Scientist: How does this 63-residue minibinder sit on its target, bacterial chemotaxis response regulator protein-glutamate methylesterase 2?

Target: MKKVRVLIIDDSHVIRDVLTEILNSSPGIEVVGTAEDPLIAREMIKQLNPDVLTLDIEMPRMDGITFLRNLMRLRPMPVVMISALTESNAEVTLTALELGAVDFIAKPSGDTEEGMNDYAEEIIAKVITASKANFKKAE

Starting design: PPLPKELLLETARIVLKSQQKTYENAVEVVKKAGKEGALEVLKRLEEIWNRIKKRPEDWFKAN

Modelled complex:
Amino acid sequence: MKKVRVLIIDDSHVIRDVLTEILNSSPGIEVVGTAEDPLIAREMIKQLNPDVLTLDIEMPRMDGITFLRNLMRLRPMPVVMISALTESNAEVTLTALELGAVDFIAKPSGDTEEGMNDYAEEIIAKVITASKANFKKAE
Amino acid sequence: PPLPKELLLETARIVLKSQQKTYENAVEVVKKAGKEGALEVLKRLEEIWNRIKKRPEDWFKAN
């Protein structure tokens, strides 16, 4: 069985490291890279051709919603959002789903490994499920 | 070969339920914050949700 190849996009090195450990713990998933911002992510997508992205919508240099909108116009592919959910970003969270993100996972309020491990099975399951989505080609 | 129709439909239902939970959580955080303008935000969330709740069927079709 071929593993689902994942690129992780998040500006926090702690989150990138924890997600890498969680996803690589699944025999069906391989993390092929991580990116700290959308410019790096764009280049890595070209080089690595991942099957699924995990994306934080709140990144300082370029917001994740702008990256997602451009991605879905130019190279539609499965994306799982992993980000905080607050009153201030509730609308943009649903906008990400409207733009074509397959699903969303709320980050825990702490940044400890234990807090993220409570979501490990959910993260793995949603990434595998997203990899099965058929996106129509952009022409 | 494509996934069986039963598995495609079940996968679409799982994704739809998960997206619906995200919508419900978004509504909850807006309501709990209780800020001025919350009713307008809740209306916009509902409008977005009505546009997206059919999307998973398209991703997991047999074609």

Colleague: Its two helices lie against the target helix bearing A90, L94 and L97. Binder K35, R44 and R51 form salt bridges with target E87, E91 and E98, while binder W59 and F60 reach the area around target A133. These structures and all the outcomes are computed, with no experiment to confirm them. Each swap goes into the best design so far, the template.

Scientist: Binder S18, in the first helix, hydrogen-bonds to target D103 and K126. Does S18D enhance binding?

Colleague: No, predicted binding falls sharply. The aspartate finds no lasting contact and the binder shifts, plausibly because target D103 repels the new negative charge.

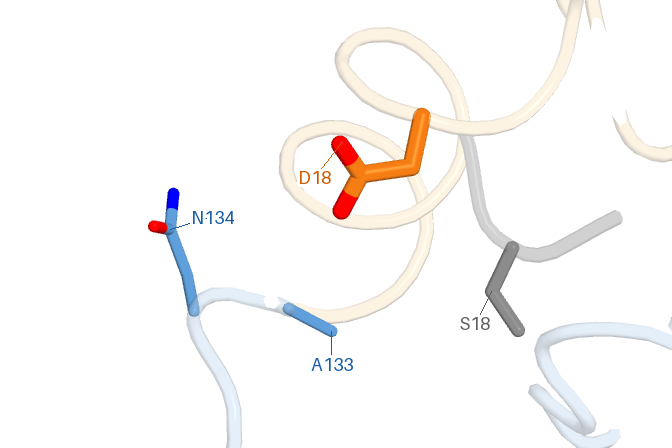
S18D near target A133 and N134, with the old binder overlaid on the new pose, the old side chain gray, the new one orange and target residues blue. Dashes in these pictures mark polar contacts in a single prediction; the discussion ignores those that don't recur across predictions.

Scientist: Can I order S18T at that same hydrogen-bonding position without losing binding?

Colleague: Binding is predicted to hold steady. Threonine keeps the bond to target D103, though not to K126, suggesting that a small, neutral hydroxyl suits this spot. With no gain, the template keeps serine.

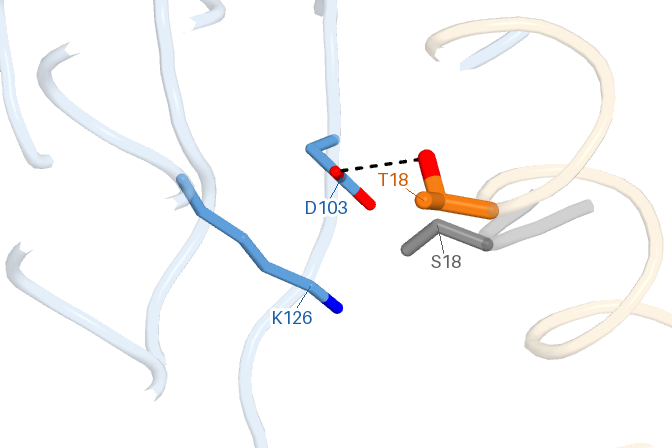
S18T with target D103 and K126.

Scientist: Binder I52, in the second helix, rests against target L97 and E98. Tell me plainly whether I52N helps or harms.

Colleague: It harms predicted binding badly, and the binder has no reliable placement. Polar asparagine is probably a poor cover for the target's leucine.

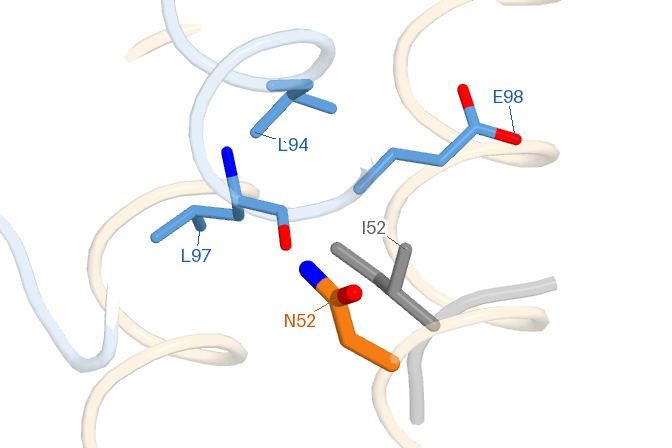
I52N overlaid on the earlier pose, with target L94, L97 and E98.

Scientist: A turn away, binder I48 touches target L94 and E98. How does I48Y bind compared with the template?

Colleague: Far more weakly in the prediction, with no convincing arrangement of the complex. The tyrosine ring may be too bulky for the space isoleucine fills.

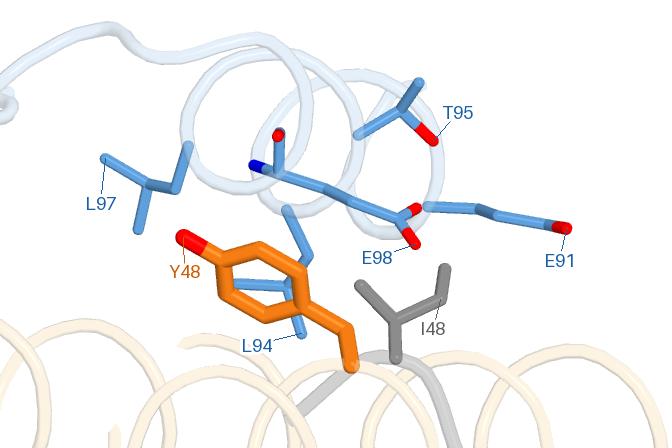
I48Y overlaid on the earlier pose, with target L94, E98 and their neighbors.

Scientist: Binder T22, in the first helix, meets target L97 and F104. What is the expected outcome of T22I?

Colleague: Binding is likely much impaired, and the binder's position becomes uncertain. Even beside hydrophobic partners, the extra bulk or the lost hydroxyl may be costly.

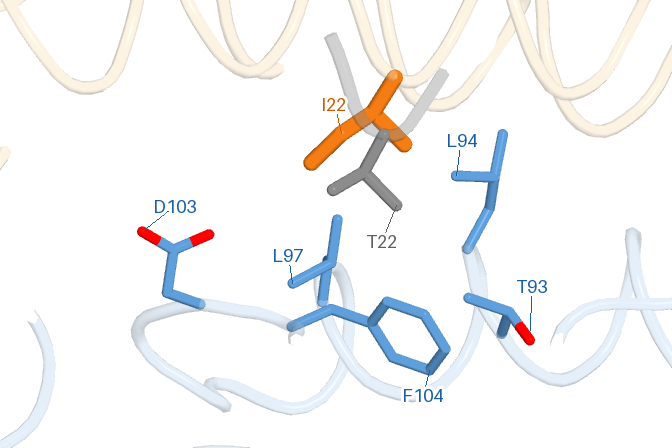
T22I overlaid on the earlier pose, with target L97, F104 and nearby residues.

Scientist: Binder R44, in the second helix, lies against target E91 in a salt bridge. Does R44H enhance binding?

Colleague: No, it greatly reduces predicted binding. Histidine still touches and hydrogen-bonds to E91, but the binder shifts. Arginine's reach and positive charge probably matter here.

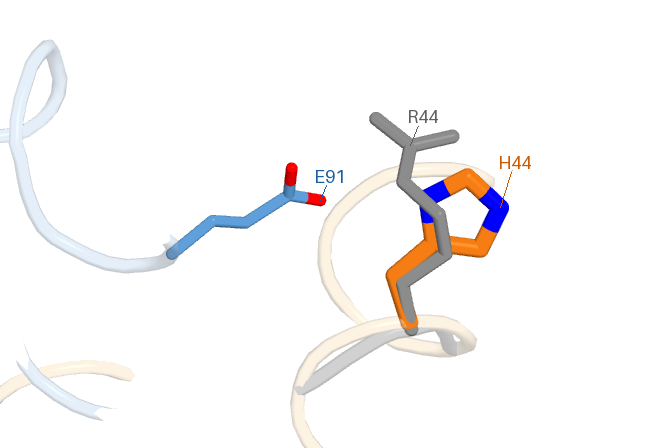
R44H with target E91.

Scientist: Binder A33, late in the first helix, touches target E87. Is A33Y safe to order?

Colleague: No, binding is expected to drop steeply, and no trustworthy pose emerges. A large ring may not fit so close to the target's loop.

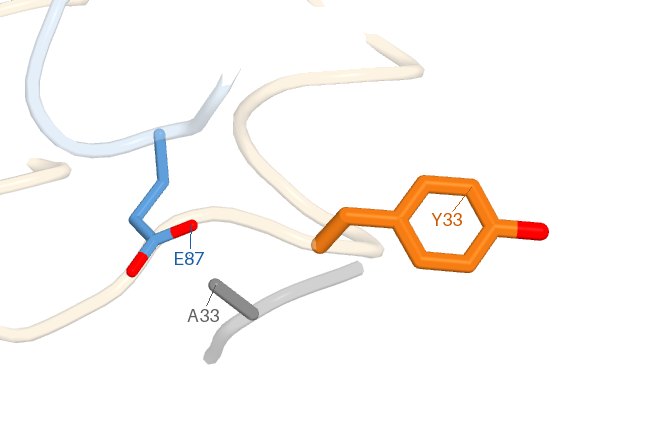
A33Y overlaid on the earlier pose, with target E87.

Scientist: Binder Q19, in the first helix, touches target L97 and hydrogen-bonds to the backbone of V102. Does Q19V help or harm?

Colleague: Neither, really, by the prediction, so the template stands. Valine gives up the hydrogen bond but still meets target L97, which may be the more important contact.

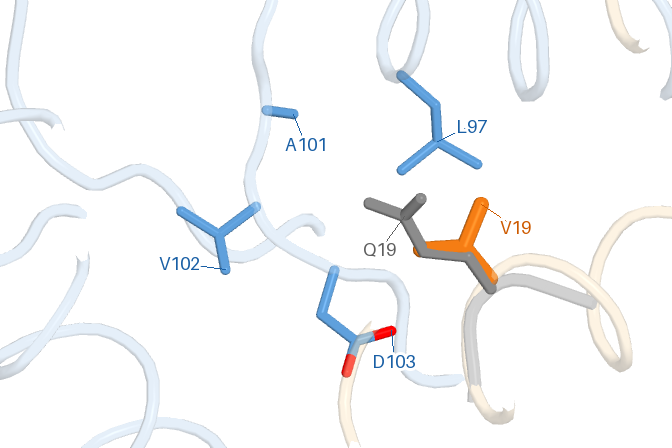
Q19V with target L97, A101, V102 and D103.

Scientist: Binder A26, also in the first helix, touches target A90. Describe how A26V compares with the template.

Colleague: It is predicted to bind more tightly and becomes the template. Valine reaches target L85, T93 and L94 as well as A90, and binder V29 also picks up L85. The added methyl groups seem to fill a largely hydrophobic hollow that alanine leaves open.

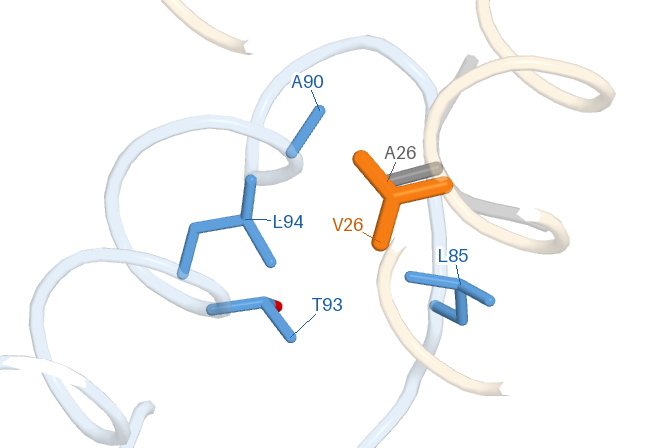
A26V with target L85, A90, T93 and L94.

Scientist: Binder K5, early in the first helix, has no lasting target contact. What should I expect from K5Y?

Colleague: Severely impaired binding is predicted relative to the A26V template, with no dependable placement. The contacts don't explain why.

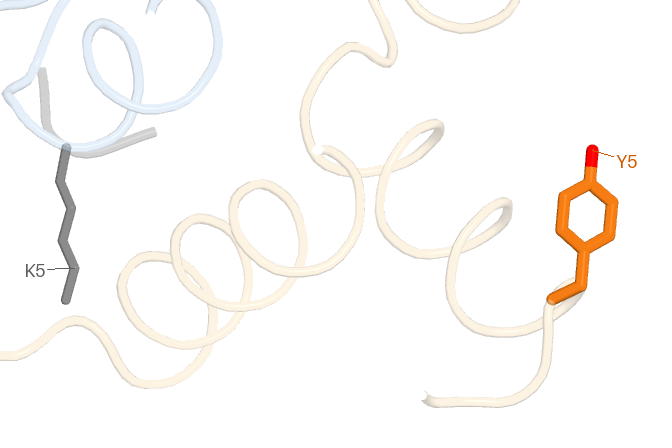
K5Y overlaid on the earlier pose, with no target residue close enough to draw.

Scientist: Binder V41, in the second helix, also lacks a regular target partner. Does V41Q enhance binding?

Colleague: No, predicted binding is essentially unaltered, and valine stays. Glutamine adds a hydrogen bond to the backbone of target E87, but that may only repay the cost of shedding water.

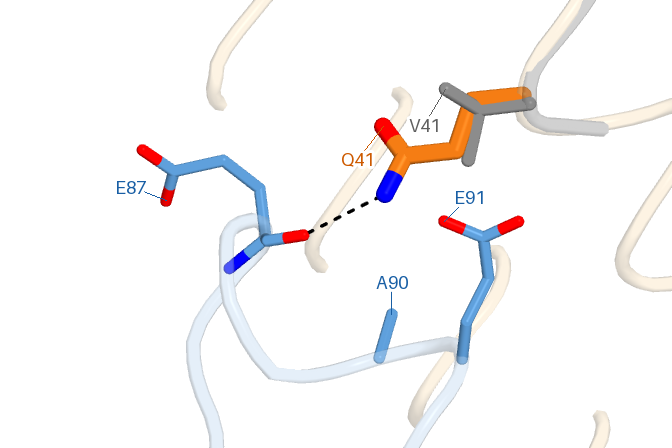
V41Q with target E87, A90 and E91.

Scientist: In this template, binder Q19 touches target L97 and hydrogen-bonds to the backbones of A101 and V102. Can I order Q19H without worry?

Colleague: No, a large loss of binding is predicted. Histidine trades those contacts for packing and a hydrogen bond with target D103. Since the tolerated valine keeps target L97, losing that contact or accommodating the ring may be the problem.

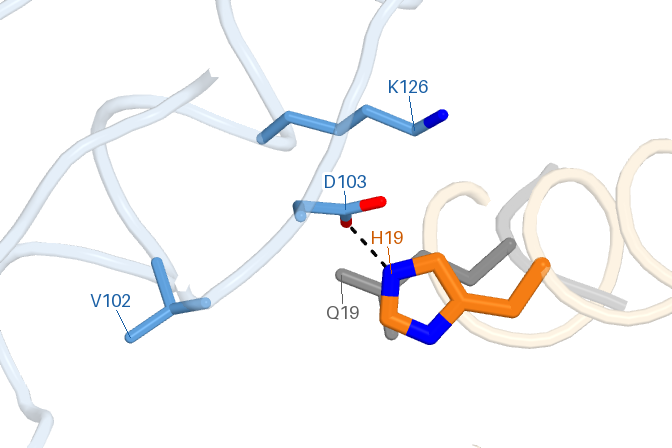
Q19H with target V102, D103 and K126, the old binder overlaid on the new pose.

Scientist: Binder V26 nestles among target L85, A90, T93 and L94. Plainly, does V26Y help or harm?

Colleague: It harms predicted binding. Tyrosine spreads to target T86, N89 and F104 and hydrogen-bonds to T93 and the backbone of A84, but loses L94. A compact fit in the hollow seems worth more than a wider reach.

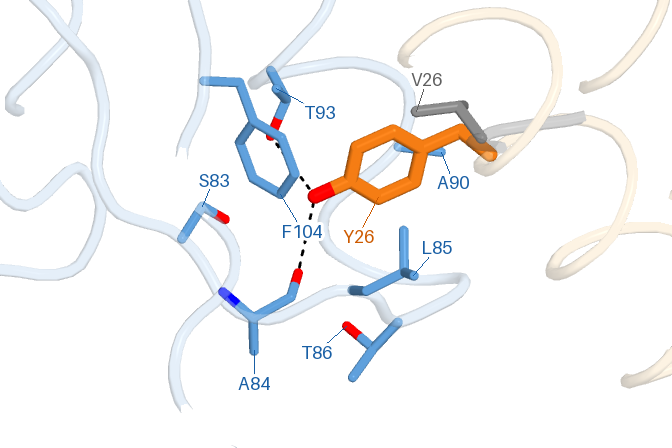
V26Y with target A84, L85, T86, A90, T93 and F104.

Scientist: Binder K35, in the loop between the helices, only grazes target E87 in this template. How does K35G compare?

Colleague: It binds more weakly, as modelled. Glycine holds no target contact. Removing a positive charge near E87 could be responsible, as could loosening the loop.

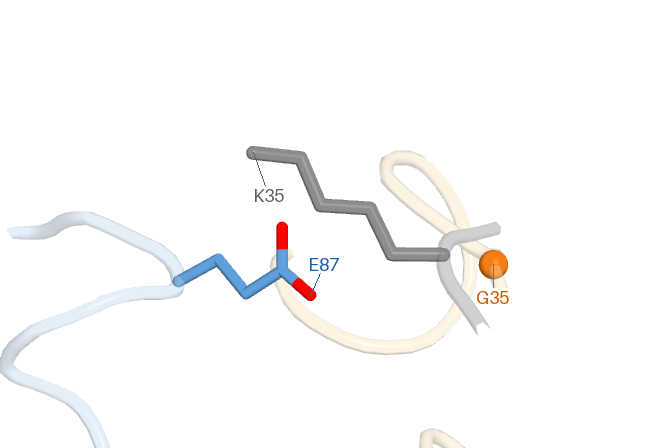
K35G with target E87.

Scientist: Back to binder I48, against target L94 and E98. What is expected of I48N?

Colleague: Binding is likely far weaker, and the binder cannot be placed with confidence. With both tyrosine and asparagine faring poorly, this position appears to need a medium-sized hydrophobic side chain.

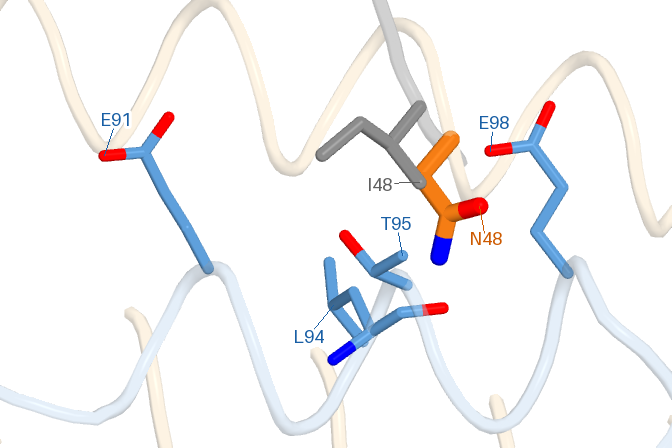
I48N overlaid on the earlier pose, with target E91, L94, T95 and E98.

Scientist: Binder L45, in the second helix, covers target A90, E91 and L94. Does L45V enhance binding?

Colleague: No, computed binding is about the same, so leucine stays. Valine keeps target A90 and E91 but loses L94. Binder W49 now meets that leucine, perhaps compensating.

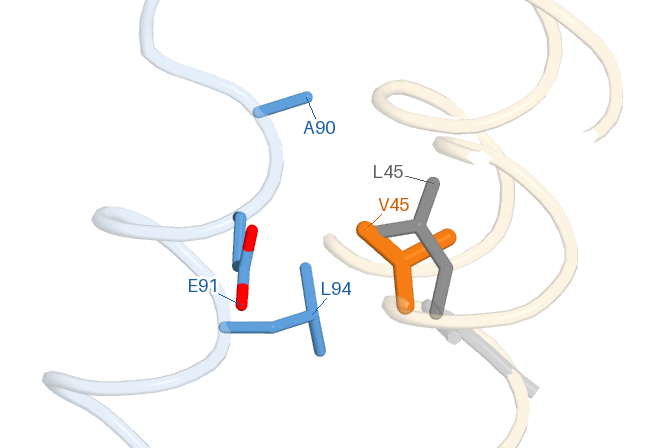
L45V with target A90, E91 and L94.

Scientist: Binder P56, in the second helix, makes no persistent target contact. Can I order P56F without losing binding?

Colleague: Yes, binding is predicted to improve, and A26V+P56F becomes the template. The phenylalanine has no stable target contact either. However, binder L8 and T11 gain target F135, and T11 also gains A133, while binder F60 loses both. The benefit looks indirect, perhaps because replacing proline lets the helices settle differently against this target loop.

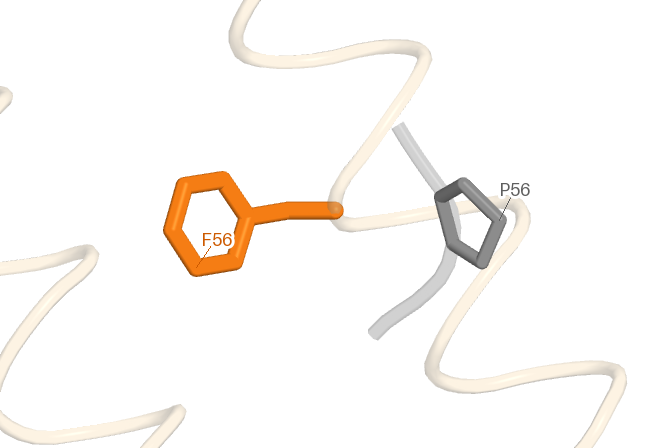
P56F with the old binder overlaid on the new pose and no target residue close enough to draw.

Scientist: Binder A62, near the chain's end, has no settled target partner. Does A62K help or harm?

Colleague: Neither, according to the prediction, so it isn't kept. Binder F56 gains target F135 as binder T11 loses it, but the lysine finds no partner and probably faces solvent.

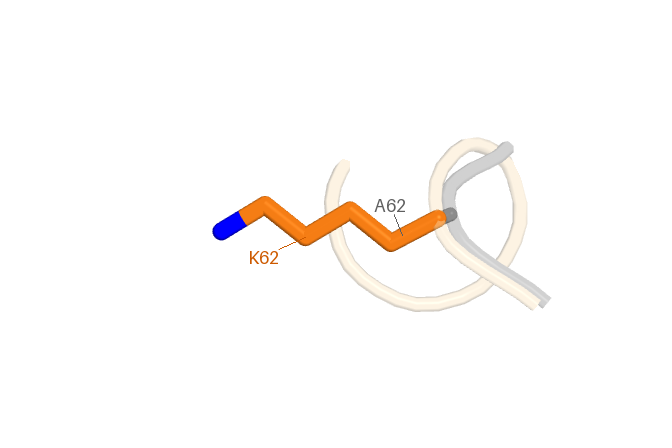
A62K, with no target residue near enough to show.

Scientist: Binder E6, in the first helix, has no consistent target contact either. How does E6D compare with the template?

Colleague: It is predicted to bind about as well, and glutamate stays. Aspartate keeps the charge and likewise stays off the target, which probably explains the lack of change.

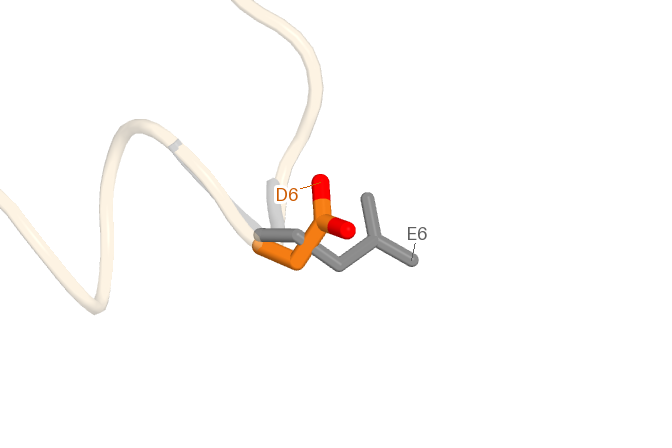
E6D, with no target residue within drawing range.

Scientist: Which design comes out best overall?

Colleague: A26V+P56F, with a confidently modelled interface and predicted binding far better than the start.

Its sequence is: PPLPKELLLETARIVLKSQQKTYENVVEVVKKAGKEGALEVLKRLEEIWNRIKKRFEDWFKAN

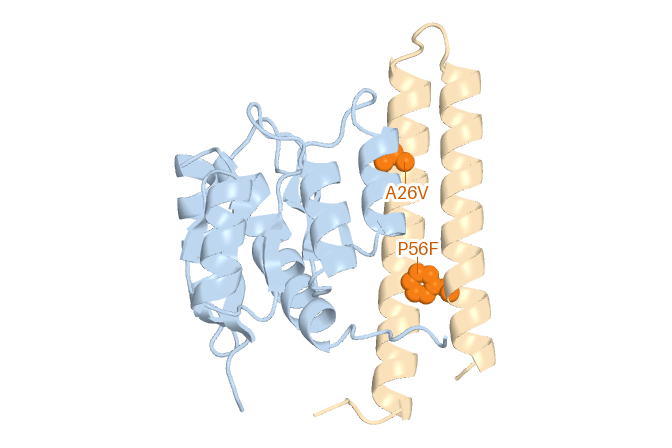
The final complex, with the target pale blue, the binder pale orange and the A26V and P56F side chains as orange spheres.

Scientist: So what does this target want from a binder?

Colleague: The predictions favor closely fitted hydrophobic side chains over target L85, A90, L94 and L97: valine at binder position 26, isoleucine at 48 and 52, and leucine or valine at 45. Binder position 19 accepts glutamine or valine, both touching target L97, and binder position 22 prefers threonine to isoleucine. Around that core, they favor serine or threonine at binder position 18 facing target D103, and binder K35 and R44 facing target E87 and E91. Phenylalanine at binder position 56 seems to help indirectly.

They argue against large rings at binder positions 19, 26, 33 and 48, asparagine in the hydrophobic core, a negative charge beside target D103, and removing the positive side chains near target E87 and E91. Extra hydrogen bonds alone promise no predicted gain, and even a position off the interface, such as binder K5, can be costly to change.